Mutational analysis of an antibody Fv designed against an Arcobacter UPF0033 protein

The target is a UPF0033 domain-containing protein from an unclassified Arcobacter, and the sequence used may be one domain of it. The site consists mainly of two helical stretches and their neighbouring loops, and it mixes hydrophobic and charged side chains.

Target sequence: MNSNKPIILDVSELEAPYPLLKALEAIHELKNDETLTFIHRMSPCKLFEALEKNSLEYKVIKDEENYFEMKIYKVTK

Starting Fv, heavy and light variable domains: VH: QVQLQQSGAELVKPGASVKLSCTPSGFTSNIFYIQWVKQRPEQGLEWIGRIILYNGKAKYDPKFQGKATITADTSSNTAYLQLSSLTSEDTAVYYCASTEEYDDGSYGFDYWGQGTTVTVSS VL: DIEMTQSPSSLGVSVGEKVTMSCKSSQNLPTYLGINDGVAWYQQKPGQSPKLLIYWVSNRYSGVPDRFTGTGSGTDFTLTISSVKAEDLAVYYCQQQYSMLLTFGAGTKLELK

The predicted pose of the binder on its target:
Amino acid sequence: MNSNKPIILDVSELEAPYPLLKALEAIHELKNDETLTFIHRMSPCKLFEALEKNSLEYKVIKDEENYFEMKIYKVTK
Amino acid sequence: QVQLQQSGAELVKPGASVKLSCTPSGFTSNIFYIQWVKQRPEQGLEWIGRIILYNGKAKYDPKFQGKATITADTSSNTAYLQLSSLTSEDTAVYYCASTEEYDDGSYGFDYWGQGTTVTVSS
Amino acid sequence: DIEMTQSPSSLGVSVGEKVTMSCKSSQNLPTYLGINDGVAWYQQKPGQSPKLLIYWVSNRYSGVPDRFTGTGSGTDFTLTISSVKAEDLAVYYCQQQYSMLLTFGAGTKLELK
């Protein structure tokens, strides 16, 4: 039950480079059956690079003006 | 062509002030930050501070507090560095720098202006 | 403040030699998922503006030749040139951006013997 509970990271109030740093730290600490919900005020170009370099699975939930939401999984594809 | 265009060289007397400019051009993405860097003759690089263009908020290295004032004009997308109470220690090349995709992280300073030489003659 | 200490201050080399230069931070700079986003290296040739060479400790910026390699973690970072060319004669600076107060190392000057 708790292993499927989403972890929420909202970095919308942070300035670079802290959105990326906080996201990398949170993903590092994820367990294999956990998901991270990442929320920012804009699309996170450098985070996408990091996810791709590590072959991590993700799903963009919302990408709008001043609001971005993505789920990140500790499962590789 | 993508560039940070800086204002021309300055020859000034001790005790005066000078205001340098930096204008991004040719970028397809937003430039959110302009960084200012000092380099004295035959010396290394010193970070002075940066400004966030869309809200005008600046942050400084403490050693430049009172010496440097960084401002921006959001309508022209131009950043300014004002140096006050000039001395021979202020003789340097002053660079502006930035990054095109400054959204969540930073690669570092991937774009640099050509530099503005300030010479303080006594 | 995070200080970045570079060594040596200058280094004489011949074309074709392998060169290694050091940058040490006064604090640990963390690495997550194999990424340390707090360290960059710059090249500055005489009379020119600095140019970004390496980002995130080990990633070559666009257009940078593969003879340039960045490595490191924690407090110890290195830049290596596998086979020096004449056009590599420059001063090399490391920089941390982990702290809001950005700092550069003092530079390593690469010159011909």

Numbering is sequential along each chain and follows no antibody convention. All structures and effects come from computational prediction and have no experimental confirmation.

In the starting design, heavy CDR-H3 lies against the target segment from His40 to Glu49, light CDR-L1 covers the helical surface around target Leu24, and heavy CDR-H1 and CDR-H2 meet target Glu15. Each mutant is made from, and compared with, the best design so far, called the reference.

(1) Heavy Tyr107 to His is combined with light Tyr32 to Glu. Heavy Tyr107, in CDR-H3, rests against target Lys46 and hydrogen-bonds to target Glu49, while light Tyr32, in CDR-L1, lies across target Leu24, Glu25 and His28. Prediction places this mutant far below the reference. No reliable pose emerges, so the new contacts are unknown. A glutamate beside target Glu25 would plausibly trade aromatic packing for charge repulsion, and the shorter histidine may not reach target Glu49, but the two effects cannot be separated.

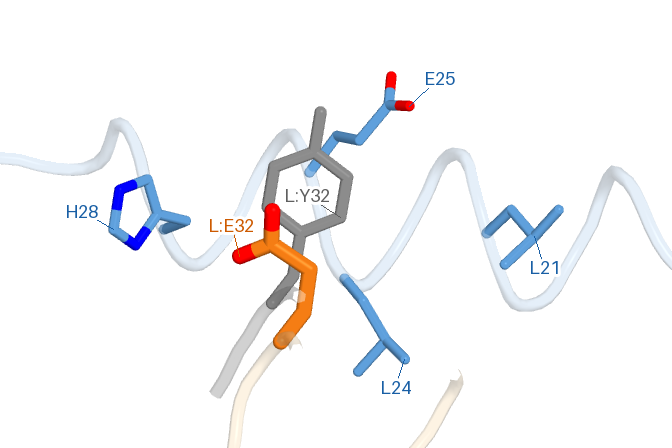
Light Tyr32 to Glu, with the old side chain in gray, the new one in orange, and target Leu21, Leu24, Glu25 and His28 in blue. In every panel, a dashed line is a polar contact in that particular model; the discussion ignores those that don't recur across predictions.

(2) Heavy Tyr33 to Trp is paired with heavy Asp104 to Asn. The tyrosine, in CDR-H1, hydrogen-bonds to target Glu15. The aspartate, in CDR-H3, sits against target Pro19, Pro44 and Lys46, forms a backbone-to-backbone hydrogen bond with target Leu20, and hydrogen-bonds to the backbone of target Cys45, Lys46 and Leu47. The net prediction is poorer binding. The mutant cannot be placed on the target with confidence. A carboxylate suits the exposed backbone NH groups at the start of a helix, and neutral asparagine may serve less well there, although the bulk of tryptophan could equally be responsible.

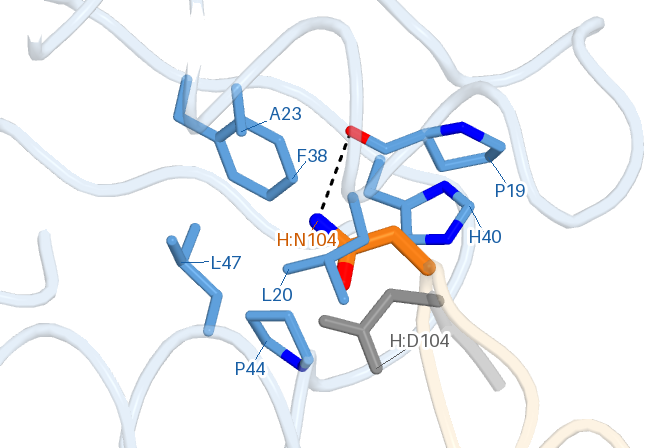
Heavy Asp104 to Asn, among target residues including Pro19, Leu20, Pro44 and Leu47.

(3) This mutant carries light Leu33 to Val and light Tyr55 to Met. The CDR-L1 leucine contacts target Ile27 and Leu56, and its backbone hydrogen-bonds to target Asn54. The framework tyrosine hydrogen-bonds to target Glu49. In silico, affinity declines sharply relative to the reference, and the bound arrangement is uncertain. Valine may be too short for the hydrophobic patch, and methionine has no hydroxyl to offer the glutamate; either could account for the decline.

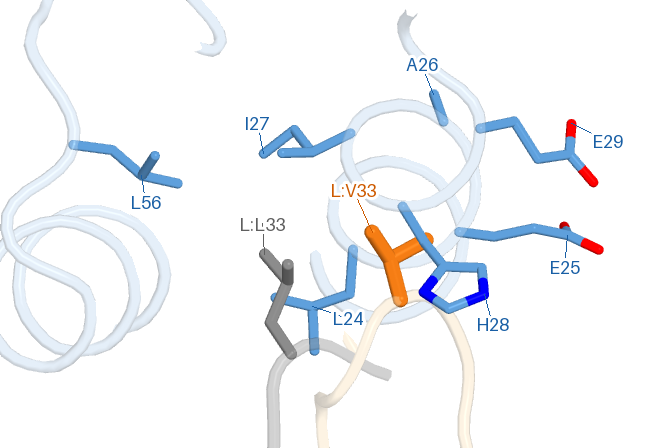
Light Leu33 to Val, with the mutant laid onto the reference pose near target Leu24, Ile27, His28 and Leu56.

(4) Light Asn59 to Ile alters a CDR-L2 residue that only grazes target Glu49 and Lys53. The computed verdict is an impaired binder. There is no dependable pose, and such marginal contacts do not explain the result. One possibility is that a hydrophobic side chain is poorly suited to this charged edge of the site.

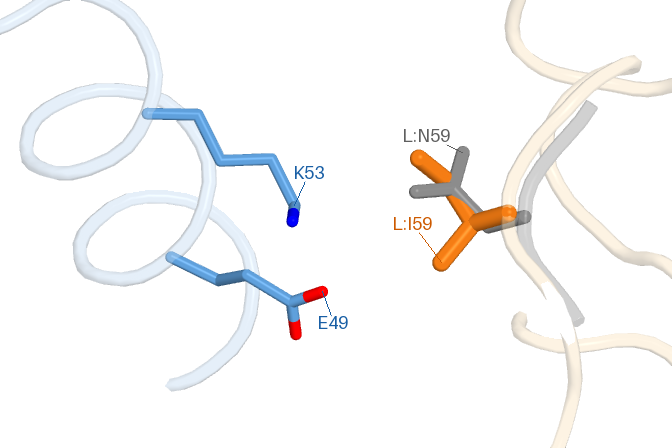
Light Asn59 to Ile, beside target Glu49 and Lys53.

(5) Heavy Phe32 to His accompanies heavy Gly105 to Pro. The CDR-H1 phenylalanine has no persistent contact with the target, and the CDR-H3 glycine lightly brushes target Ala16, Pro17, Leu20 and Lys46. The pair appears to impair predicted binding severely, and no trustworthy complex is obtained. Proline restricts the backbone where glycine leaves it free, so it may distort the loop next to heavy Asp104. A contribution from the histidine cannot be excluded.

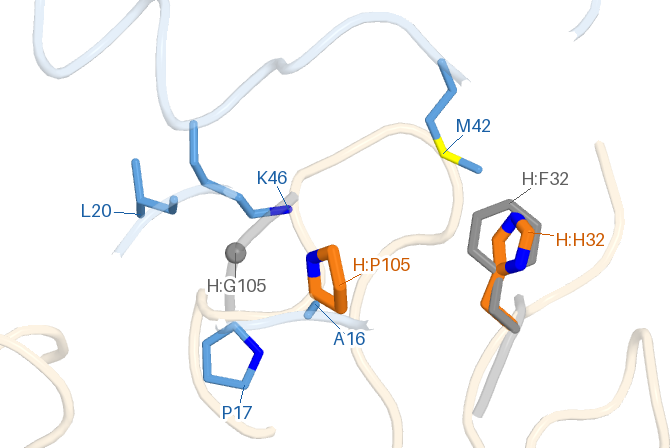
Heavy Gly105 to Pro and heavy Phe32 to His, with the mutant laid onto the reference pose and target Ala16, Pro17, Leu20, Met42 and Lys46 drawn.

(6) Heavy Tyr107 to Arg replaces, on its own, the ring that lies against target Lys46 and hydrogen-bonds to target Glu49. With this mutation, the Fv is expected to bind much less tightly. Its position on the target is unresolved. Arginine could in principle pair with the glutamate, but it also brings a positive charge close to the lysine and removes the ring. A preference for tyrosine here would also be consistent with mutant 1.

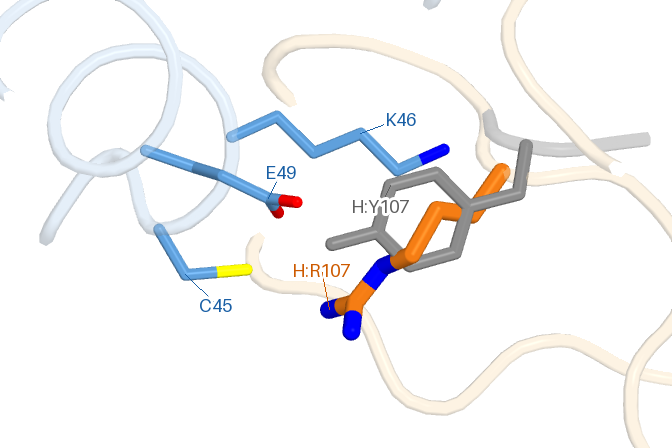
Heavy Tyr107 to Arg, next to target Cys45, Lys46 and Glu49.

(7) Light Leu33 to Val is now combined with light Tyr98 to Leu. Light Leu33 contacts target Ile27, Asn54 and Leu56. Light Tyr98, in CDR-L3, leans on target Leu21 and hydrogen-bonds through its backbone to target Tyr18. The calculation ranks this mutant far below the reference and leaves its pose in doubt. The valine is shared with mutant 3, which suggests that the reach of leucine matters, but neither mutant isolates it, and loss of the aromatic ring may also count.

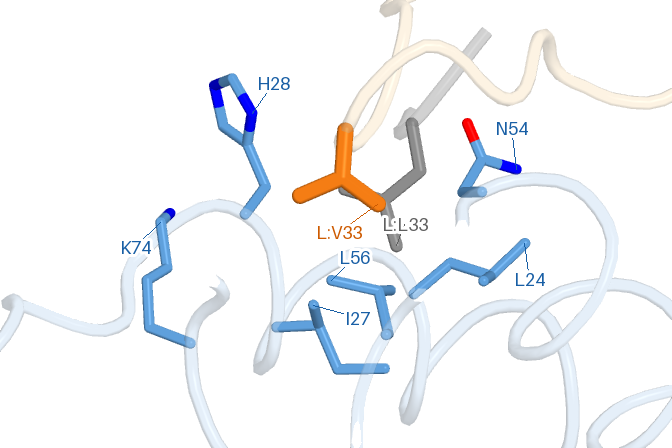
Light Leu33 to Val, among target residues including Leu24, Ile27, Asn54 and Leu56.

(8) Heavy Phe32 to Pro and heavy Tyr33 to Gly remove adjacent aromatic rings from CDR-H1. Only the tyrosine engages the target consistently, through its hydrogen bond to target Glu15. The overall prediction is improved binding, and this mutant becomes the reference. Neither new residue holds a steady contact, but the pose shifts. Heavy Lys57 gains a salt bridge with target Glu13, heavy Tyr102 settles against target Lys46, and heavy Glu101 exchanges a hydrogen bond with target Lys46 for one to the backbone of target Ala16. Heavy Asp103 loses its hydrogen bonds to target His40 and Cys45. The benefit is probably indirect, with a less bulky loop letting the Fv seat differently, and it cannot be assigned to either mutation alone.

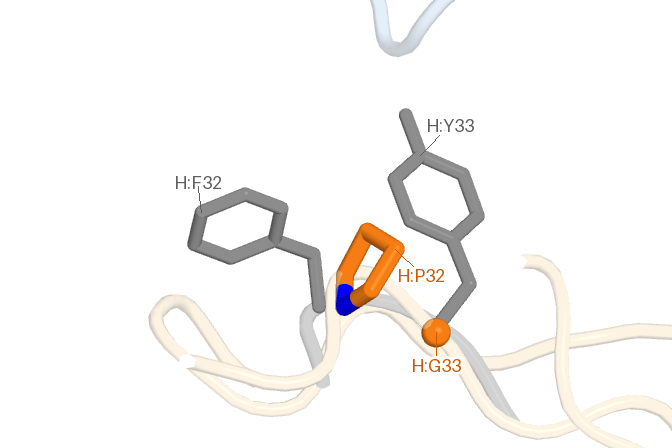
Heavy Tyr33 to Gly and heavy Phe32 to Pro, with the previous binder laid onto the new pose and no target residue close enough to draw.

(9) Heavy Tyr102 to Pro changes the CDR-H3 residue that now rests on target Lys46. Modelled affinity falls relative to the reference. The proline makes only glancing contact with target Ala16 and Met42. Neighbouring heavy Asp103 gains contacts with target His40, Met42 and Lys46, while the losses include a salt bridge between heavy Arg50 and target Glu15. The constrained proline backbone may reshape the loop at a cost to the wider interface.

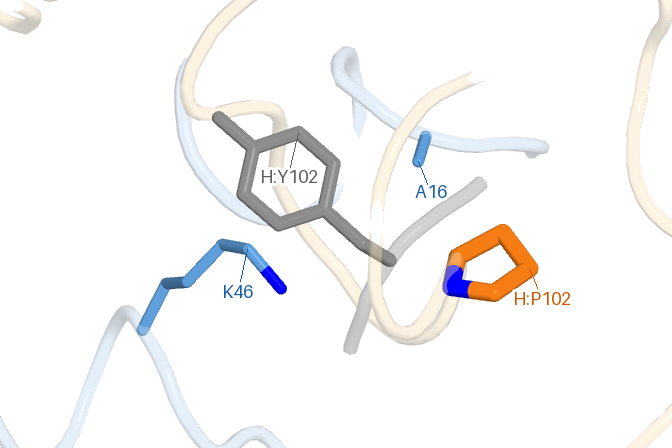
Heavy Tyr102 to Pro, with target Ala16 and Lys46.

(10) Heavy Tyr54 to Ile is paired with light Ser99 to Gly. The CDR-H2 tyrosine just reaches target Arg41, and the CDR-L3 serine hydrogen-bonds through its backbone to target Tyr18. The mutant is judged a weaker binder in the prediction. Glycine keeps the backbone bond, whereas isoleucine has no lasting target contact, and several CDR-H3 contacts rearrange. Loss of the tyrosine near the target arginine or a more flexible CDR-L3 could be the cause, but the contacts do not settle the matter.

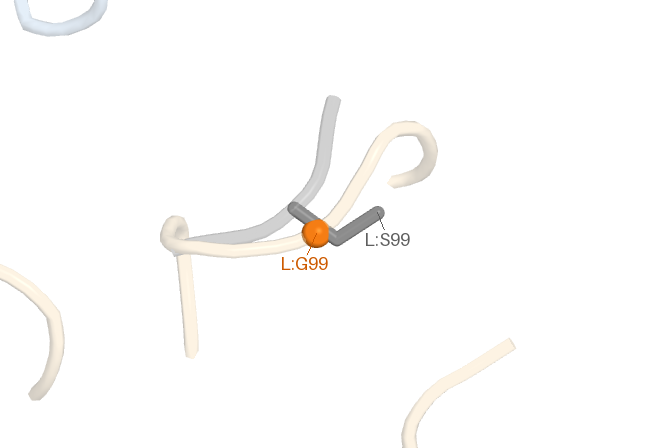
Light Ser99 to Gly, with no target residue near enough to be shown.

(11) Light Asp37 to Ile replaces a CDR-L1 carboxylate that lies against target Leu21 in the reference. The mutation appears to improve predicted binding greatly, and it is carried forward in the new reference. Isoleucine contacts both target Pro17 and Leu21, and light Tyr32 also closes onto target Leu21. The likely reason is that a branched hydrocarbon matches this nonpolar patch and avoids the cost of stripping water from a charge. Heavy Asp104 regains its backbone bond with target Leu20 and heavy Tyr107 its packing against target Lys46, but both changes also occur in mutant 10, so they are less likely to explain the gain.

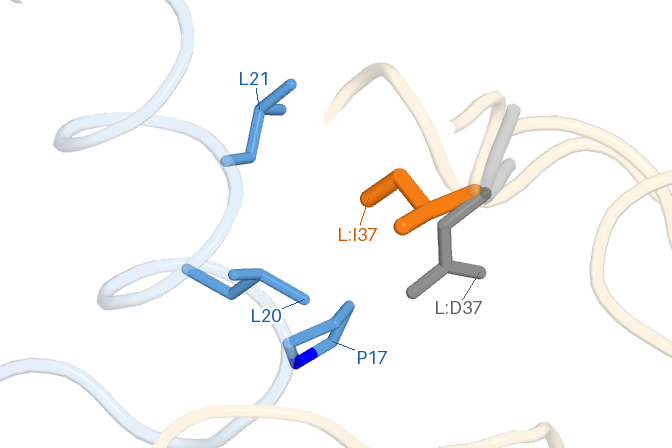
Light Asp37 to Ile, beside target Pro17, Leu20 and Leu21.

(12) Heavy Tyr102 to His alters a side chain that, in the current reference, only skims target Met42. With this mutation, the Fv is expected to bind about as tightly, and the reference is retained. Histidine makes the same faint contact. Heavy Asp103 gains packing against target Lys46, while heavy Tyr54 loses its packing against target Arg41. The side chain at heavy position 102 seems to contribute little in this pose, which fits a backbone explanation for the proline result.

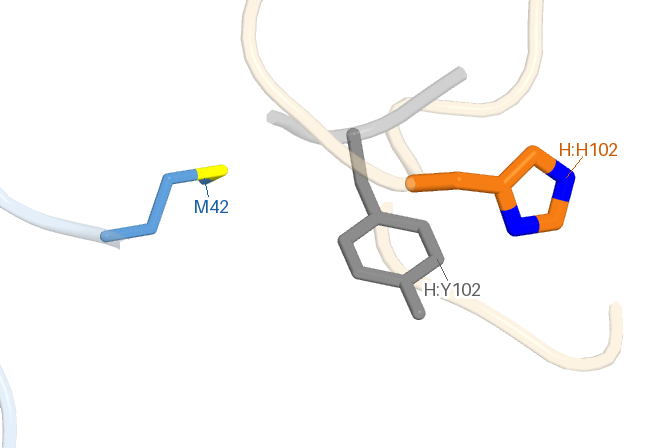
Heavy Tyr102 to His, near target Met42.

(13) Heavy Ile52 to Asn changes a CDR-H2 residue that sits against target Glu15. Prediction places the mutant roughly level with the reference, and it is not carried forward. Asparagine hydrogen-bonds to target Glu15 and to the backbone of target Glu13. However, the salt bridge from heavy Lys57 to target Glu13 disappears, as do the contacts of heavy Asp104 with target Leu20. The gains and losses plausibly cancel, particularly as new hydrogen bonds at a surface often just replace bonds to water.

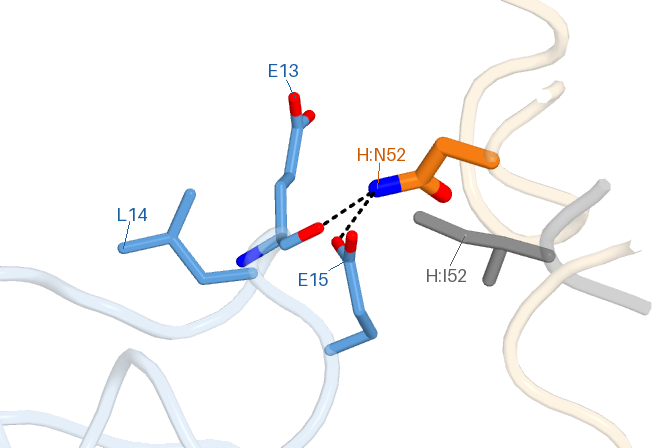
Heavy Ile52 to Asn, alongside target Glu13, Leu14 and Glu15.

(14) Heavy Tyr102 to Asn is combined with heavy Asp103 to Arg. The tyrosine is in marginal contact with target Met42, and the aspartate lies against target Met42 and Cys45. On balance, predicted binding is essentially unaffected, and the reference stands. Asparagine rests on target Lys46, while arginine contacts target Met42, Ser43 and Cys45 and hydrogen-bonds through its backbone to target His40. Tolerance of a charge reversal suggests that heavy position 103 supplies packing more than a specific charge, although the two mutations could offset each other.

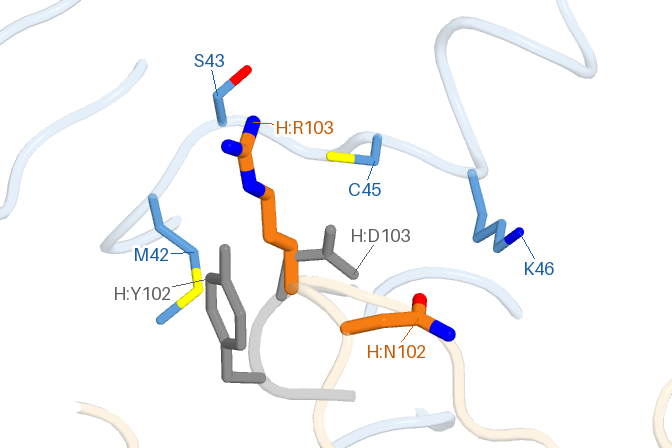
Heavy Asp103 to Arg and heavy Tyr102 to Asn, with target Met42, Ser43, Cys45 and Lys46.

(15) Heavy Asp104 to Tyr is paired with light Tyr32 to Lys. The aspartate is lodged among target Pro19, Leu20 and Pro44 and bonds to the target backbone at Leu20 and from Cys45 to Leu47. The light-chain tyrosine covers target Leu21, Leu24, Glu25 and His28. In silico, affinity drops far below that of the reference. The new heavy Tyr104 lies against target His40 and Met42 with none of the former hydrogen bonds, and light Lys32 retains only target His28. Light Leu33 also loses touch with target Leu56. Tyrosine is probably too large for the aspartate's niche, and lysine a poor substitute for a flat ring, but their shares of the loss are unknown.

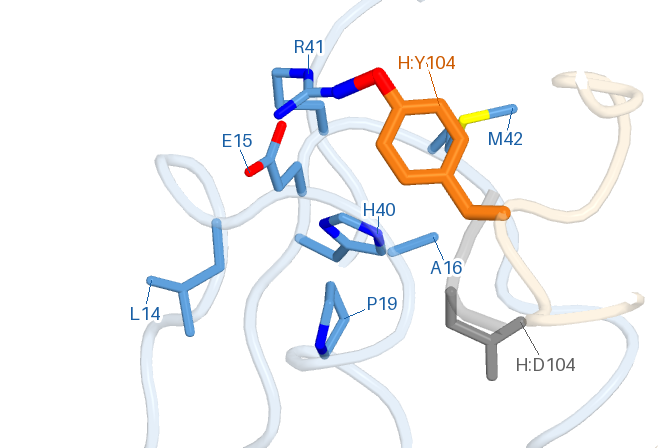
Heavy Asp104 to Tyr, among target residues including Pro19, His40, Arg41 and Met42.

The best design overall is mutant 11, which carries heavy Phe32 to Pro, heavy Tyr33 to Gly and light Asp37 to Ile. It is predicted to bind far better than the starting Fv, and its interface is modelled with confidence.

Final sequence: VH: QVQLQQSGAELVKPGASVKLSCTPSGFTSNIPGIQWVKQRPEQGLEWIGRIILYNGKAKYDPKFQGKATITADTSSNTAYLQLSSLTSEDTAVYYCASTEEYDDGSYGFDYWGQGTTVTVSS VL: DIEMTQSPSSLGVSVGEKVTMSCKSSQNLPTYLGINIGVAWYQQKPGQSPKLLIYWVSNRYSGVPDRFTGTGSGTDFTLTISSVKAEDLAVYYCQQQYSMLLTFGAGTKLELK

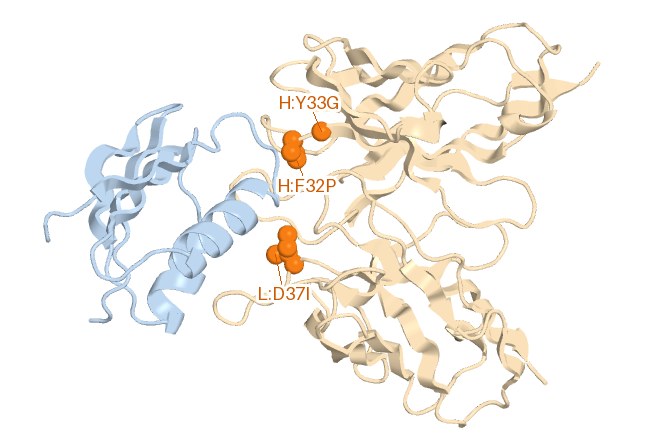
The whole final complex, with the target in pale blue, the binder in pale orange and the side chains that differ from the start as orange spheres.

The predictions favor a binder that covers the target's nonpolar surface with hydrophobic and aromatic side chains. The clearest case is isoleucine at light position 37, against target Pro17 and Leu21. Light Tyr32 and Leu33 extend this cover over target Leu24, Ile27 and Leu56, although the evidence for both comes from double mutants. Light Trp56, Tyr98 and Met100 add packing around target Tyr18, Leu20 and Leu21.

On the heavy chain, the predictions favor tyrosine at position 107 against target Lys46 and, again from paired mutations, a small carboxylate at 104 facing the target backbone from Cys45 to Leu47, with glycine at 105. The compact heavy Pro32 and Gly33 pair accompanies a pose in which heavy Arg50 and Lys57 form salt bridges with target Glu15 and Glu13, respectively. Heavy positions 52, 102 and 103 accept some polar replacements without predicted gain. The changes to avoid are arginine at heavy 107, proline at heavy 102, isoleucine at light 59 and a return to aspartate at light 37, and probably also proline at heavy 105, replacement of heavy Asp104, a charge at light 32 and a shorter side chain at light 33.